A lone histidine, set in a loop among largely nonpolar neighbors, marks the site examined here. The target is the EIIA 2 component of a phosphoenolpyruvate-dependent sugar phosphotransferase system from Collinsella, possibly a single domain of it, and the binder is a 68-residue miniprotein.

Target sequence: MSDLLLDPRCVFVSTATSQRDVFVDISSKLEMMGYVKPGFLDALIVREKEYPTGIDMSPIGPGVPSFAVPHTNPEYVNVTRVVPIRFVERIEWHDMVNPEAKFNISFAFMILNHLGDCQANILSRIMDTAKKLGGDGLNELFNQTSEEAIYDTLAPYFM

Starting binder: MLEKIRELAKEVIKLAKKSTSLVSVVILFFLEYFLDHLGDDDDDSDDDDDKVYKFLEKLKKALEKNRQ

Folding the sequences together gives this model.
């Protein structure tokens, strides 16, 4: 069960150029796989607008890349997974801690949480992984060009 | 200044631990990072202490807004 948190079939590189279009792209793929239910896309868009999920890493140091952790209510989700997504184009996201702040990102860890009670634990694991990779490791990860390379980099931290 | 930073950090930790929200996870991550680097002696200037203190105040305000 825990061995499926990071699934090689749920790692994506998206050529979409806006937050909405990334959500459309990834949601359609997850729905085809049976991982999310109808209504997931709309719920994801609404939730991101109301409660942004950007994480501003600039306090850690110059050049440390920011990222996001989009997610929505468990009622739209059939599995528990971390879904890494690289954006080929940088996309504007709003900060979770200060929603008026915004920055450009090229990576997200979408969280699918079927039961709803482990969101904080999953995010803590993502943040621990970011700490272990460091700024240089995050920049390398966020510039990987294939889903397989992204998976291979992350897999040791989620086993 | 260092004593003020430590007292503010304790206050922010207390506020963050009252919540299991994702905001509190992110804030506790930054607090842990700061505390791990507090003993580094490179760039030990008054400017750096000021930046740390202002950052901690920003985190406190964000947590206080989320309680309302």
């Amino acid at each position: 069960m825990s061995d499926l948190l990071l699934d090689p079939r749920c790692v994506f590189v998206s050529t979409a150029t806006s937050q909405r279009d990334v959500f459309v792209d990834i949601s359609s793929k997850l729905e085809m796989m049976g991982y999310v239910k109808p209504g997931f896309l709309d719920a994801l868009i609404v939730r991101e607008k109301e409660y942004p999920t950007g994480i501003d890493m600039s306090p850690i140091g110059p050049g440390v890349p920011s990222f996001a952790v989009p997610h929505t209510n468990p009622e739209y989700v059939n599995v528990t997974r971390v879904v890494p997504i690289r954006f080929v184009e940088r996309i504007e996201w709003h900060d979770m801690v200060n929603p008026e702040a915004k920055f450009n990102i090229s990576f997200a860890f979408m969280i699918l949480n079927h039961l709803g009670d482990c969101q904080a634990n999953i995010l803590s694991r993502i943040m621990d992984t970011a700490k272990k990779l460091g700024g240089d490791g995050l920049n390398e990860l966020f510039n990987q060009t294939s889903e397989e390379a992204i998976y291979d980099t992350l897999a040791p931290y989620f086993m | 200044m260092l004593e003020k930073i430590r007292e503010l950090a304790k206050e922010v930790i207390k506020l963050a631990k009252k919540s299991t929200s994702l905001v509190s996870v992110v804030i506790l991550f930054f607090l842990e990072y700061f505390l791990d680097h507090l003993g580094d002696d490179d760039d030990d200037s008054d400017d750096d202490d000021d930046k740390v203190y202002k950052f901690l105040e920003k985190l406190k305000k964000a947590l206080e807004k989320n309680r309302q």

Every structure and binding outcome below comes from computation, not experiment.

The binder's second helix initially runs from Leu22, beside the target's His71, to Asp36, which pairs with the target's Lys131. Its third helix reaches the target's Pro59 and Val97. Each round alters the parent sequence, meaning the best design up to that point.

## Round 1: Positions 22 and 33

Q: What does Leu22→Asp + Tyr33→His do in the binder's second helix?

A: Predicted binding is improved, and the pair is carried forward. Leu22 lies against the target's His71, Met96, Gln119, Ala120 and Leu123. Aspartate still touches Met96 and Leu123, but forms a salt bridge with the target's Arg47 and hydrogen bonds to His71 and Gln119. His33, like the tyrosine, rests on the target's Ile60 and hydrogen-bonds to its backbone. Asp22's polar partners are the likelier explanation, though neither change is tested alone.

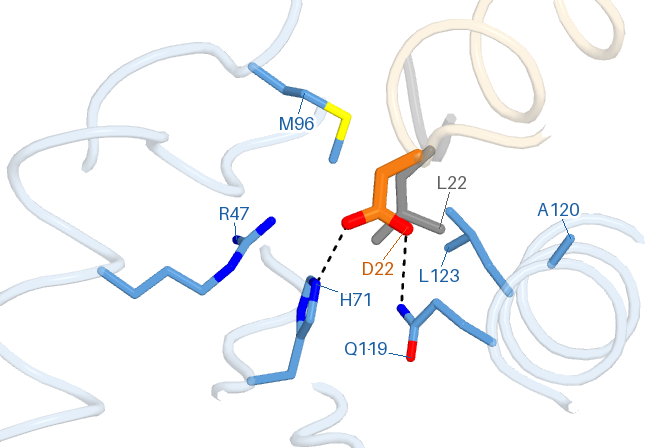
Leu22→Asp near the target's Arg47, His71 and Gln119, with the old side chain gray, the new one orange and target residues blue. In every panel, a dashed line is a polar contact in that particular model; the text follows the consensus of the predictions, so the two can differ.

## Round 2: Positions 20, 22, 25 and 29

Q: How does Thr20→Trp + Asp22→Thr + Val25→His + Phe29→Tyr fare?

A: It is predicted to impair binding severely, and the parent stays. No reliable complex emerges, so only the old contacts offer clues. Threonine lacks Asp22's charge, while histidine brings a polar ring to where Val25 meets the target's Ala120, Leu123 and Ser124. Tyrosine adds a hydroxyl at a nonpolar contact, and tryptophan adds bulk to a loop. Any of these could contribute.

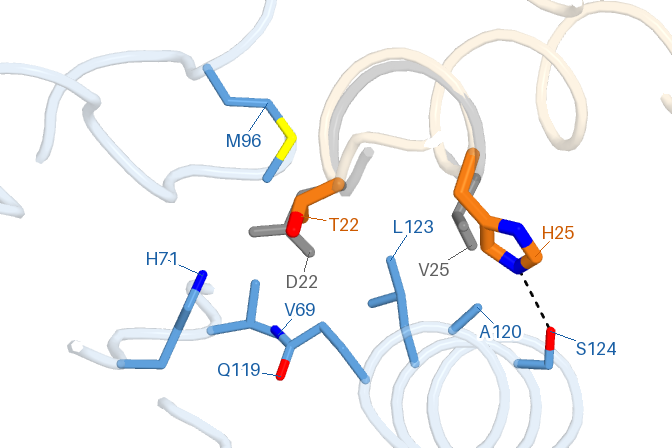
Asp22→Thr and Val25→His with the target's His71, Gln119, Ala120 and Leu123.

## Round 3: Positions 34, 36, 55 and 62

Q: What follows from Phe34→Asn + Asp36→Ala + Phe55→Tyr + Ala62→His, across the second and third helices?

A: Predicted binding is greatly reduced, with no dependable placement of the binder, and the set is dropped. In the parent, Phe34 and Phe55 touch the target's Pro59, Ala62 touches its Val97, and Asp36 pairs with its Lys131. Making nonpolar contacts more polar while removing that charge is plausibly costly, but the blame cannot be divided.

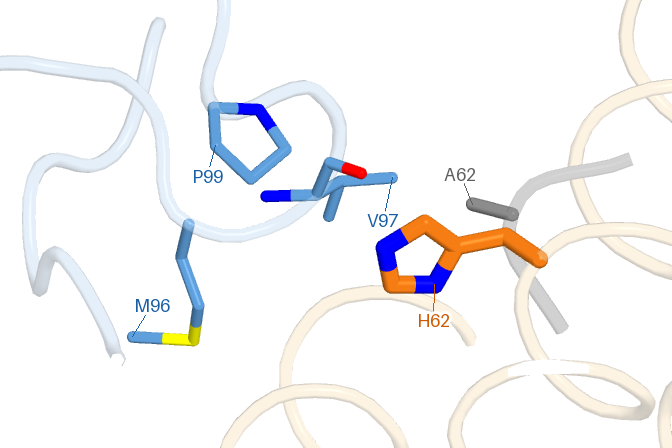
Ala62→His beside the target's Met96, Val97 and Pro99.

## Round 4: Position 61

Q: Does Lys61→Arg, in the third helix, make a difference?

A: Predicted binding is essentially unchanged, so lysine remains. Neither side chain keeps in contact with the target, and both are long and positively charged.

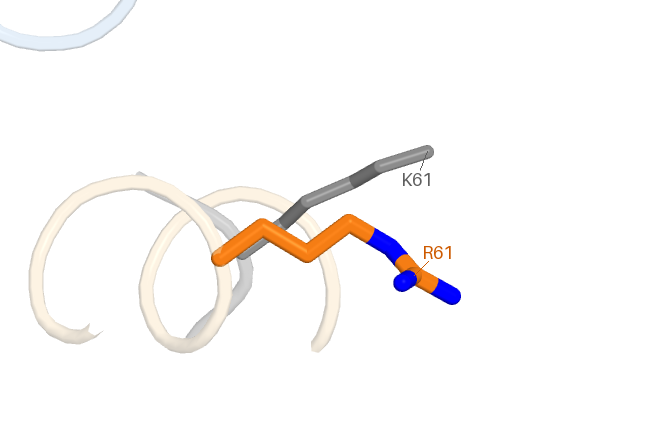
Lys61→Arg, with no target residue near enough to draw.

## Round 5: Position 23

Q: What about Val23→Leu, near the start of the second helix?

A: This change is expected to enhance affinity and joins the parent sequence. Valine reaches only the target's Met96, whereas leucine also reaches the neighboring Val97. The extra carbon probably lets it cover more of this nonpolar loop.

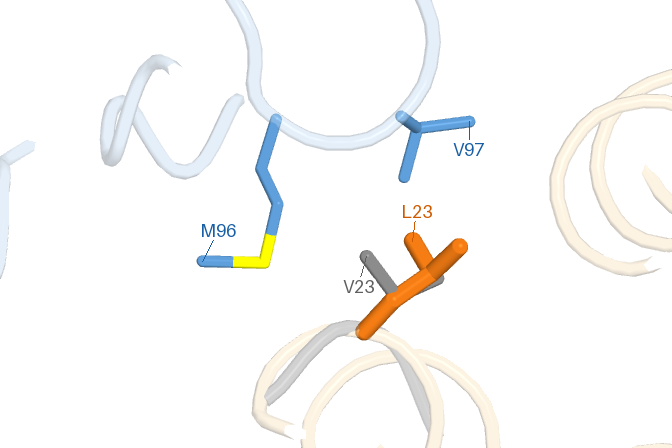
Val23→Leu beside the target's Met96 and Val97.

## Round 6: Positions 20 and 59

Q: What comes of Thr20→Ile + Leu59→Ile, in a loop and the third helix?

A: The pair is expected to reduce affinity sharply and is discarded. Position 20 just grazes the target's Ala120 either way. Leu59 sits against the target's Val97, which isoleucine only brushes. Elsewhere, the binder's Phe30 gains contact with the target's Ile55, but Asp36 loses its salt bridge. Isoleucine branches closer to the backbone and may shift how the helices sit, although its effect is not isolated.

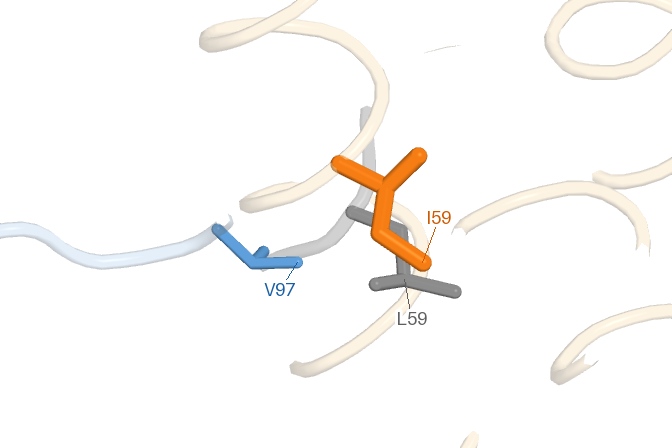
Leu59→Ile beside the target's Val97.

## Round 7: Position 29

Q: What is the effect of Phe29→Asp, midway along the second helix?

A: Predicted binding is much reduced, and phenylalanine stays. Its ring spans the target's Met57, Ile60 and Met127. Aspartate retains only Met127 and brings a negative charge close to the target's Asp128. Lost nonpolar coverage and repulsion probably both count, outweighing a new contact between the binder's Val26 and that same Met127.

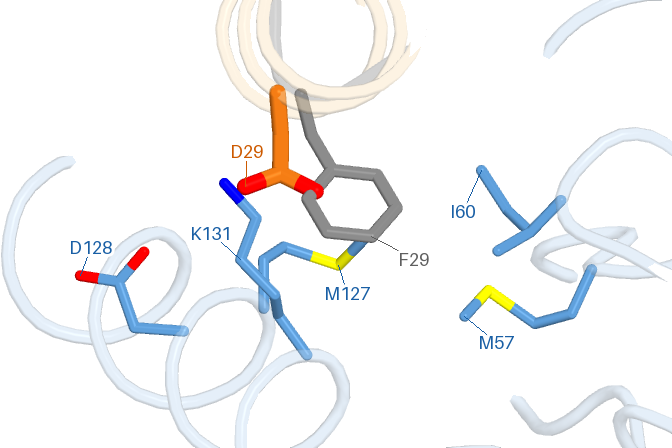
Phe29→Asp among the target's Met57, Ile60, Met127 and Asp128.

## Round 8: Positions 23, 25, 29 and 59

Q: Where does Leu23→Met + Val25→Ile + Phe29→Glu + Leu59→Ile lead?

A: The combination is predicted to impair binding badly and is not kept. The model finds no convincing bound arrangement. Glutamate is a natural suspect, since it puts an acid where aspartate alone is damaging. However, the other changes reshape side chains facing the target's Met96, Val97 and Leu123, and they may share the cost.

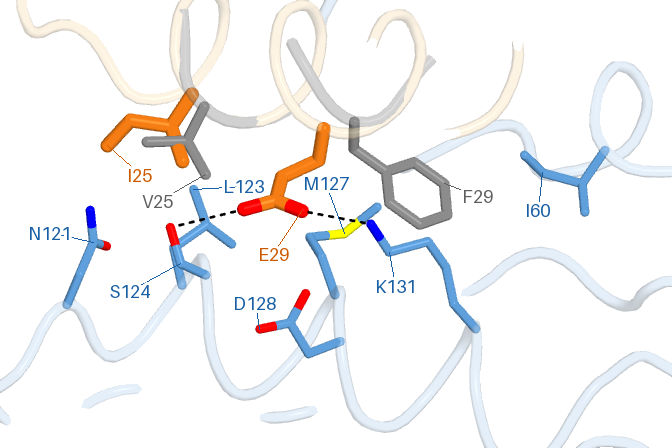
Phe29→Glu and Val25→Ile with the target's Ile60, Leu123, Met127 and Asp128.

## Round 9: Position 66

Q: How does the design respond to Asn66→Glu, near the end of the third helix?

A: Predicted binding is improved, and Glu66 is adopted. Neither residue has a lasting contact with the target, so the contacts do not explain the gain. Glutamate generally suits helices better than asparagine and might steady the binder.

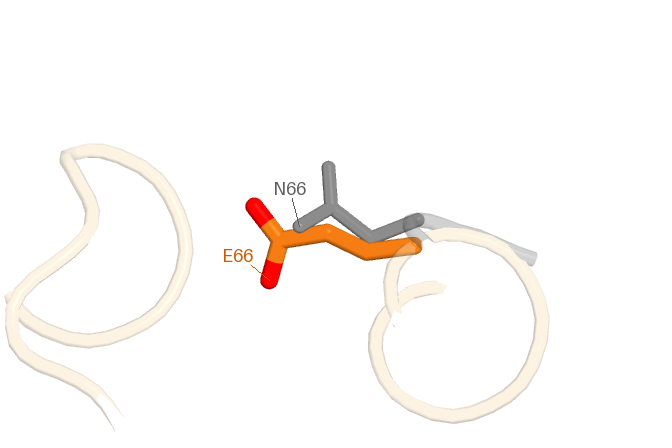
Asn66→Glu, with no target residue within drawing range.

## Round 10: Position 59

Q: What happens with Leu59→Lys in the third helix?

A: It is expected to reduce affinity substantially, so leucine is retained. Lysine still touches the target's Val97, but the binder's Leu23 loses the target's Met96, Ala62 loses Val97, and Asp36 loses Lys131. Meanwhile, the binder's Phe30 picks up the target's Ile55 and Pro59. Such scattered effects suggest that leucine's shape helps seat the whole binder, which would also fit the isoleucine results.

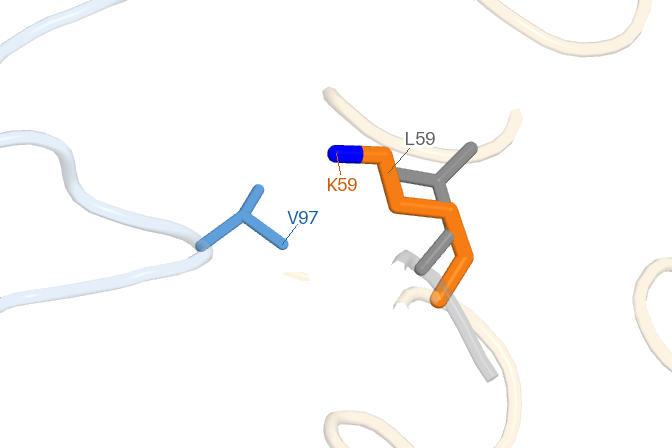
Leu59→Lys next to the target's Val97.

## Round 11: Position 34

Q: What does Phe34→Tyr bring to the second helix?

A: Predicted binding is reduced, and the parent stands. Phenylalanine leans on the target's Pro59, while tyrosine hydrogen-bonds to that residue's backbone instead. The bond may not repay the cost of taking the hydroxyl out of water, so a new hydrogen bond is no guarantee of progress.

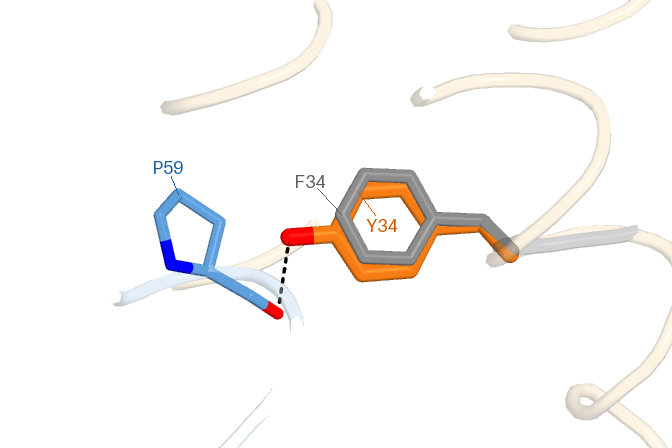
Phe34→Tyr beside the target's Pro59.

## Round 12: Positions 23, 30, 36 and 62

Q: How does Leu23→Asn + Phe30→Met + Asp36→Ser + Ala62→Val compare?

A: It is predicted to impair binding heavily and is set aside. Asn23 keeps the target's Val97 but loses Met96, and Ser36 gives up the salt bridge. Met30 and Val62 preserve contact with the target's Ile60 and Val97, respectively. The binder's Ile27 gains Val97, while its Leu59 loses that residue and its Phe34 leaves the target's Pro59. Several losses probably add up.

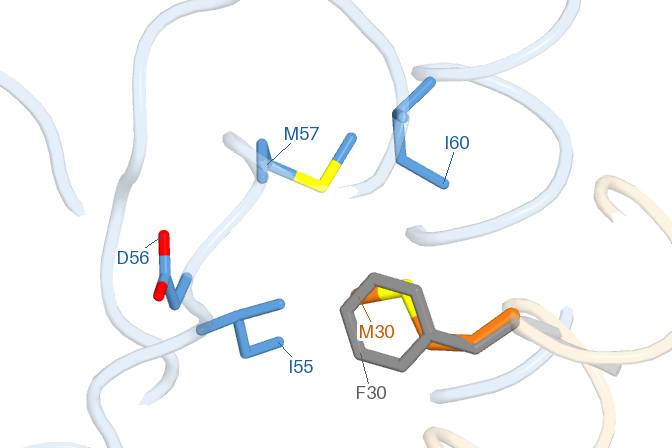
Phe30→Met with the target's Ile55, Asp56, Met57 and Ile60.

## Round 13: Positions 12, 15, 34 and 58

Q: What results from Val12→Leu + Leu15→Glu + Phe34→Val + Lys58→Met, spread over all three helices?

A: The set is expected to enhance affinity and becomes the parent sequence. Met58 settles against the target's Val97, which lysine only skims, and an uncharged chain plausibly suits that surface better. Positions 12 and 15 make no lasting target contact before or after. Val34 lets go of the target's Pro59, and the binder's Glu32 loses a salt bridge with the target's Lys131, so both interactions appear dispensable here. No single change can be credited.

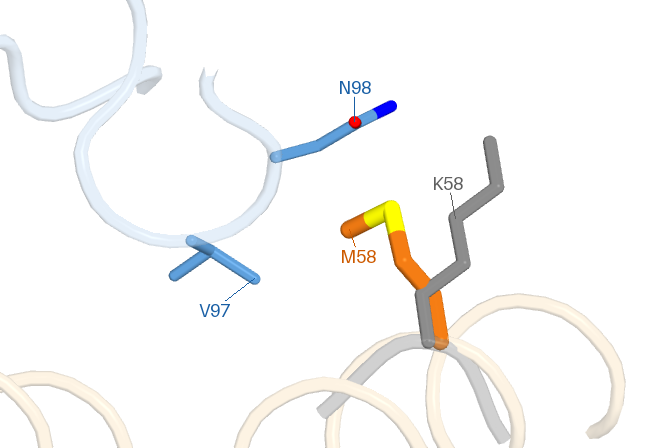
Lys58→Met beside the target's Val97 and Asn98.

## Round 14: Position 44

Q: Does Asp44→Ile, in the binder's long acidic loop, matter?

A: Predicted binding stays about level, and aspartate remains. Neither residue engages the target, which probably explains why so drastic a chemical swap has so little effect.

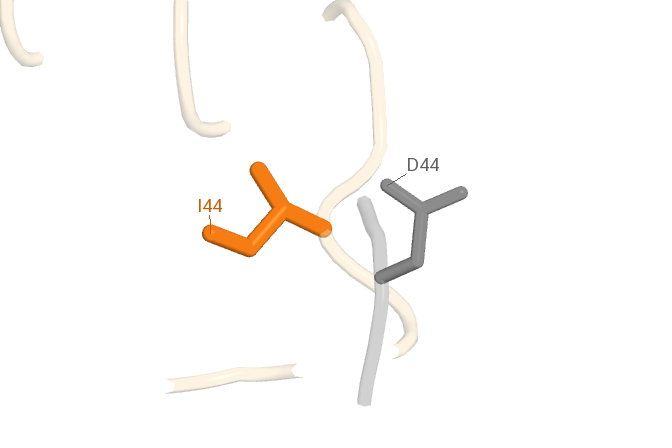
Asp44→Ile, with no target residue close enough to show.

## Round 15: Positions 20 and 67

Q: What do we get from Thr20→Asn + Arg67→Gln, in a loop and the third helix?

A: The pair leaves predicted binding much the same and is not taken up. Asn20 makes fuller contact with the target's Ala120 than threonine does, while position 67 stays clear of the target. That added contact seems to be worth little.

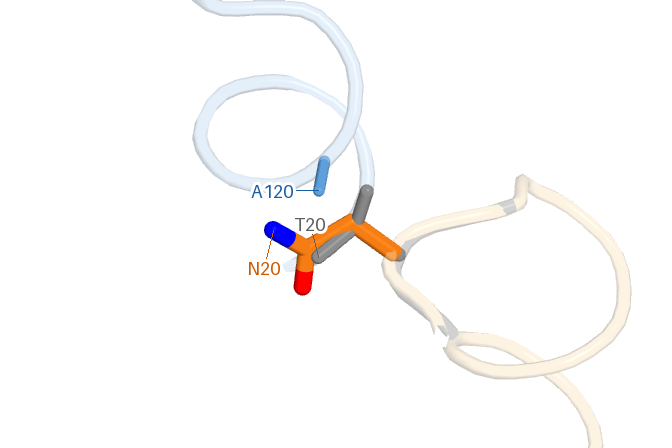
Thr20→Asn beside the target's Ala120.

## Round 16: Position 62

Q: What is the consequence of Ala62→Pro in the third helix?

A: This change is predicted to impair binding, so alanine stays. Proline only grazes the target's Val97, which alanine rests against. The binder's Met58 and Leu59 lose Val97 too, though its Phe30 gains the target's Pro59. Proline cannot donate a backbone hydrogen bond and probably distorts the helix carrying these contacts.

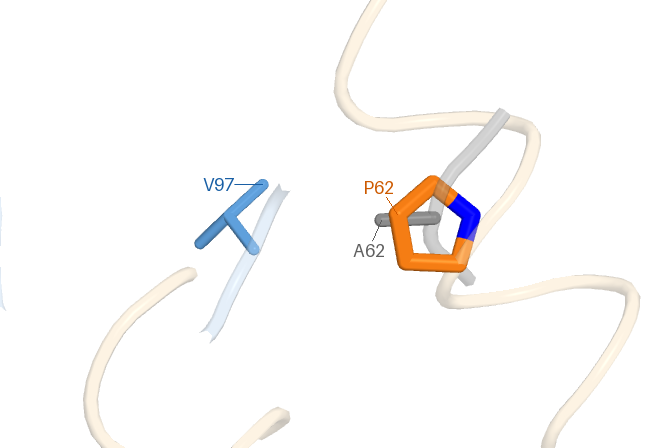
Ala62→Pro next to the target's Val97.

## What the target wants

The best design comes from round 13, and its predicted binding is greatly improved over the start, with a confidently modelled interface. It carries Val12→Leu + Leu15→Glu + Leu22→Asp + Val23→Leu + Tyr33→His + Phe34→Val + Lys58→Met + Asn66→Glu.

Final binder: MLEKIRELAKELIKEAKKSTSDLSVVILFFLEHVLDHLGDDDDDSDDDDDKVYKFLEMLKKALEKERQ

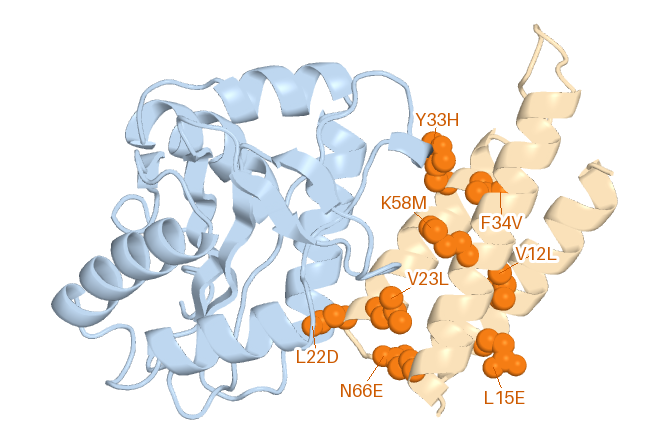
The whole final complex, with the target pale blue, the binder pale orange and side chains that differ from the start as orange spheres.

The predictions favor a nonpolar helical face with an acid at each end. Binder Asp22 meets the target's Arg47, His71 and Gln119, and binder Asp36 meets its Lys131, though neither acid is tested alone. Between them, leucine at 23 covers the target's Met96 and Val97, and phenylalanine at 29 covers its Met57, Ile60 and Met127. The binder's Val25, Val26 and Phe30 complete this face, while His33 bonds to the backbone of the target's Ile60.

On the third helix, the predictions favor nonpolar side chains around the target's Val97, namely Met58, Leu59 and a small Ala62, with Phe55 against the target's Pro59. They argue against an acid at binder position 29, tyrosine at 34, lysine and possibly isoleucine at 59, and proline at 62.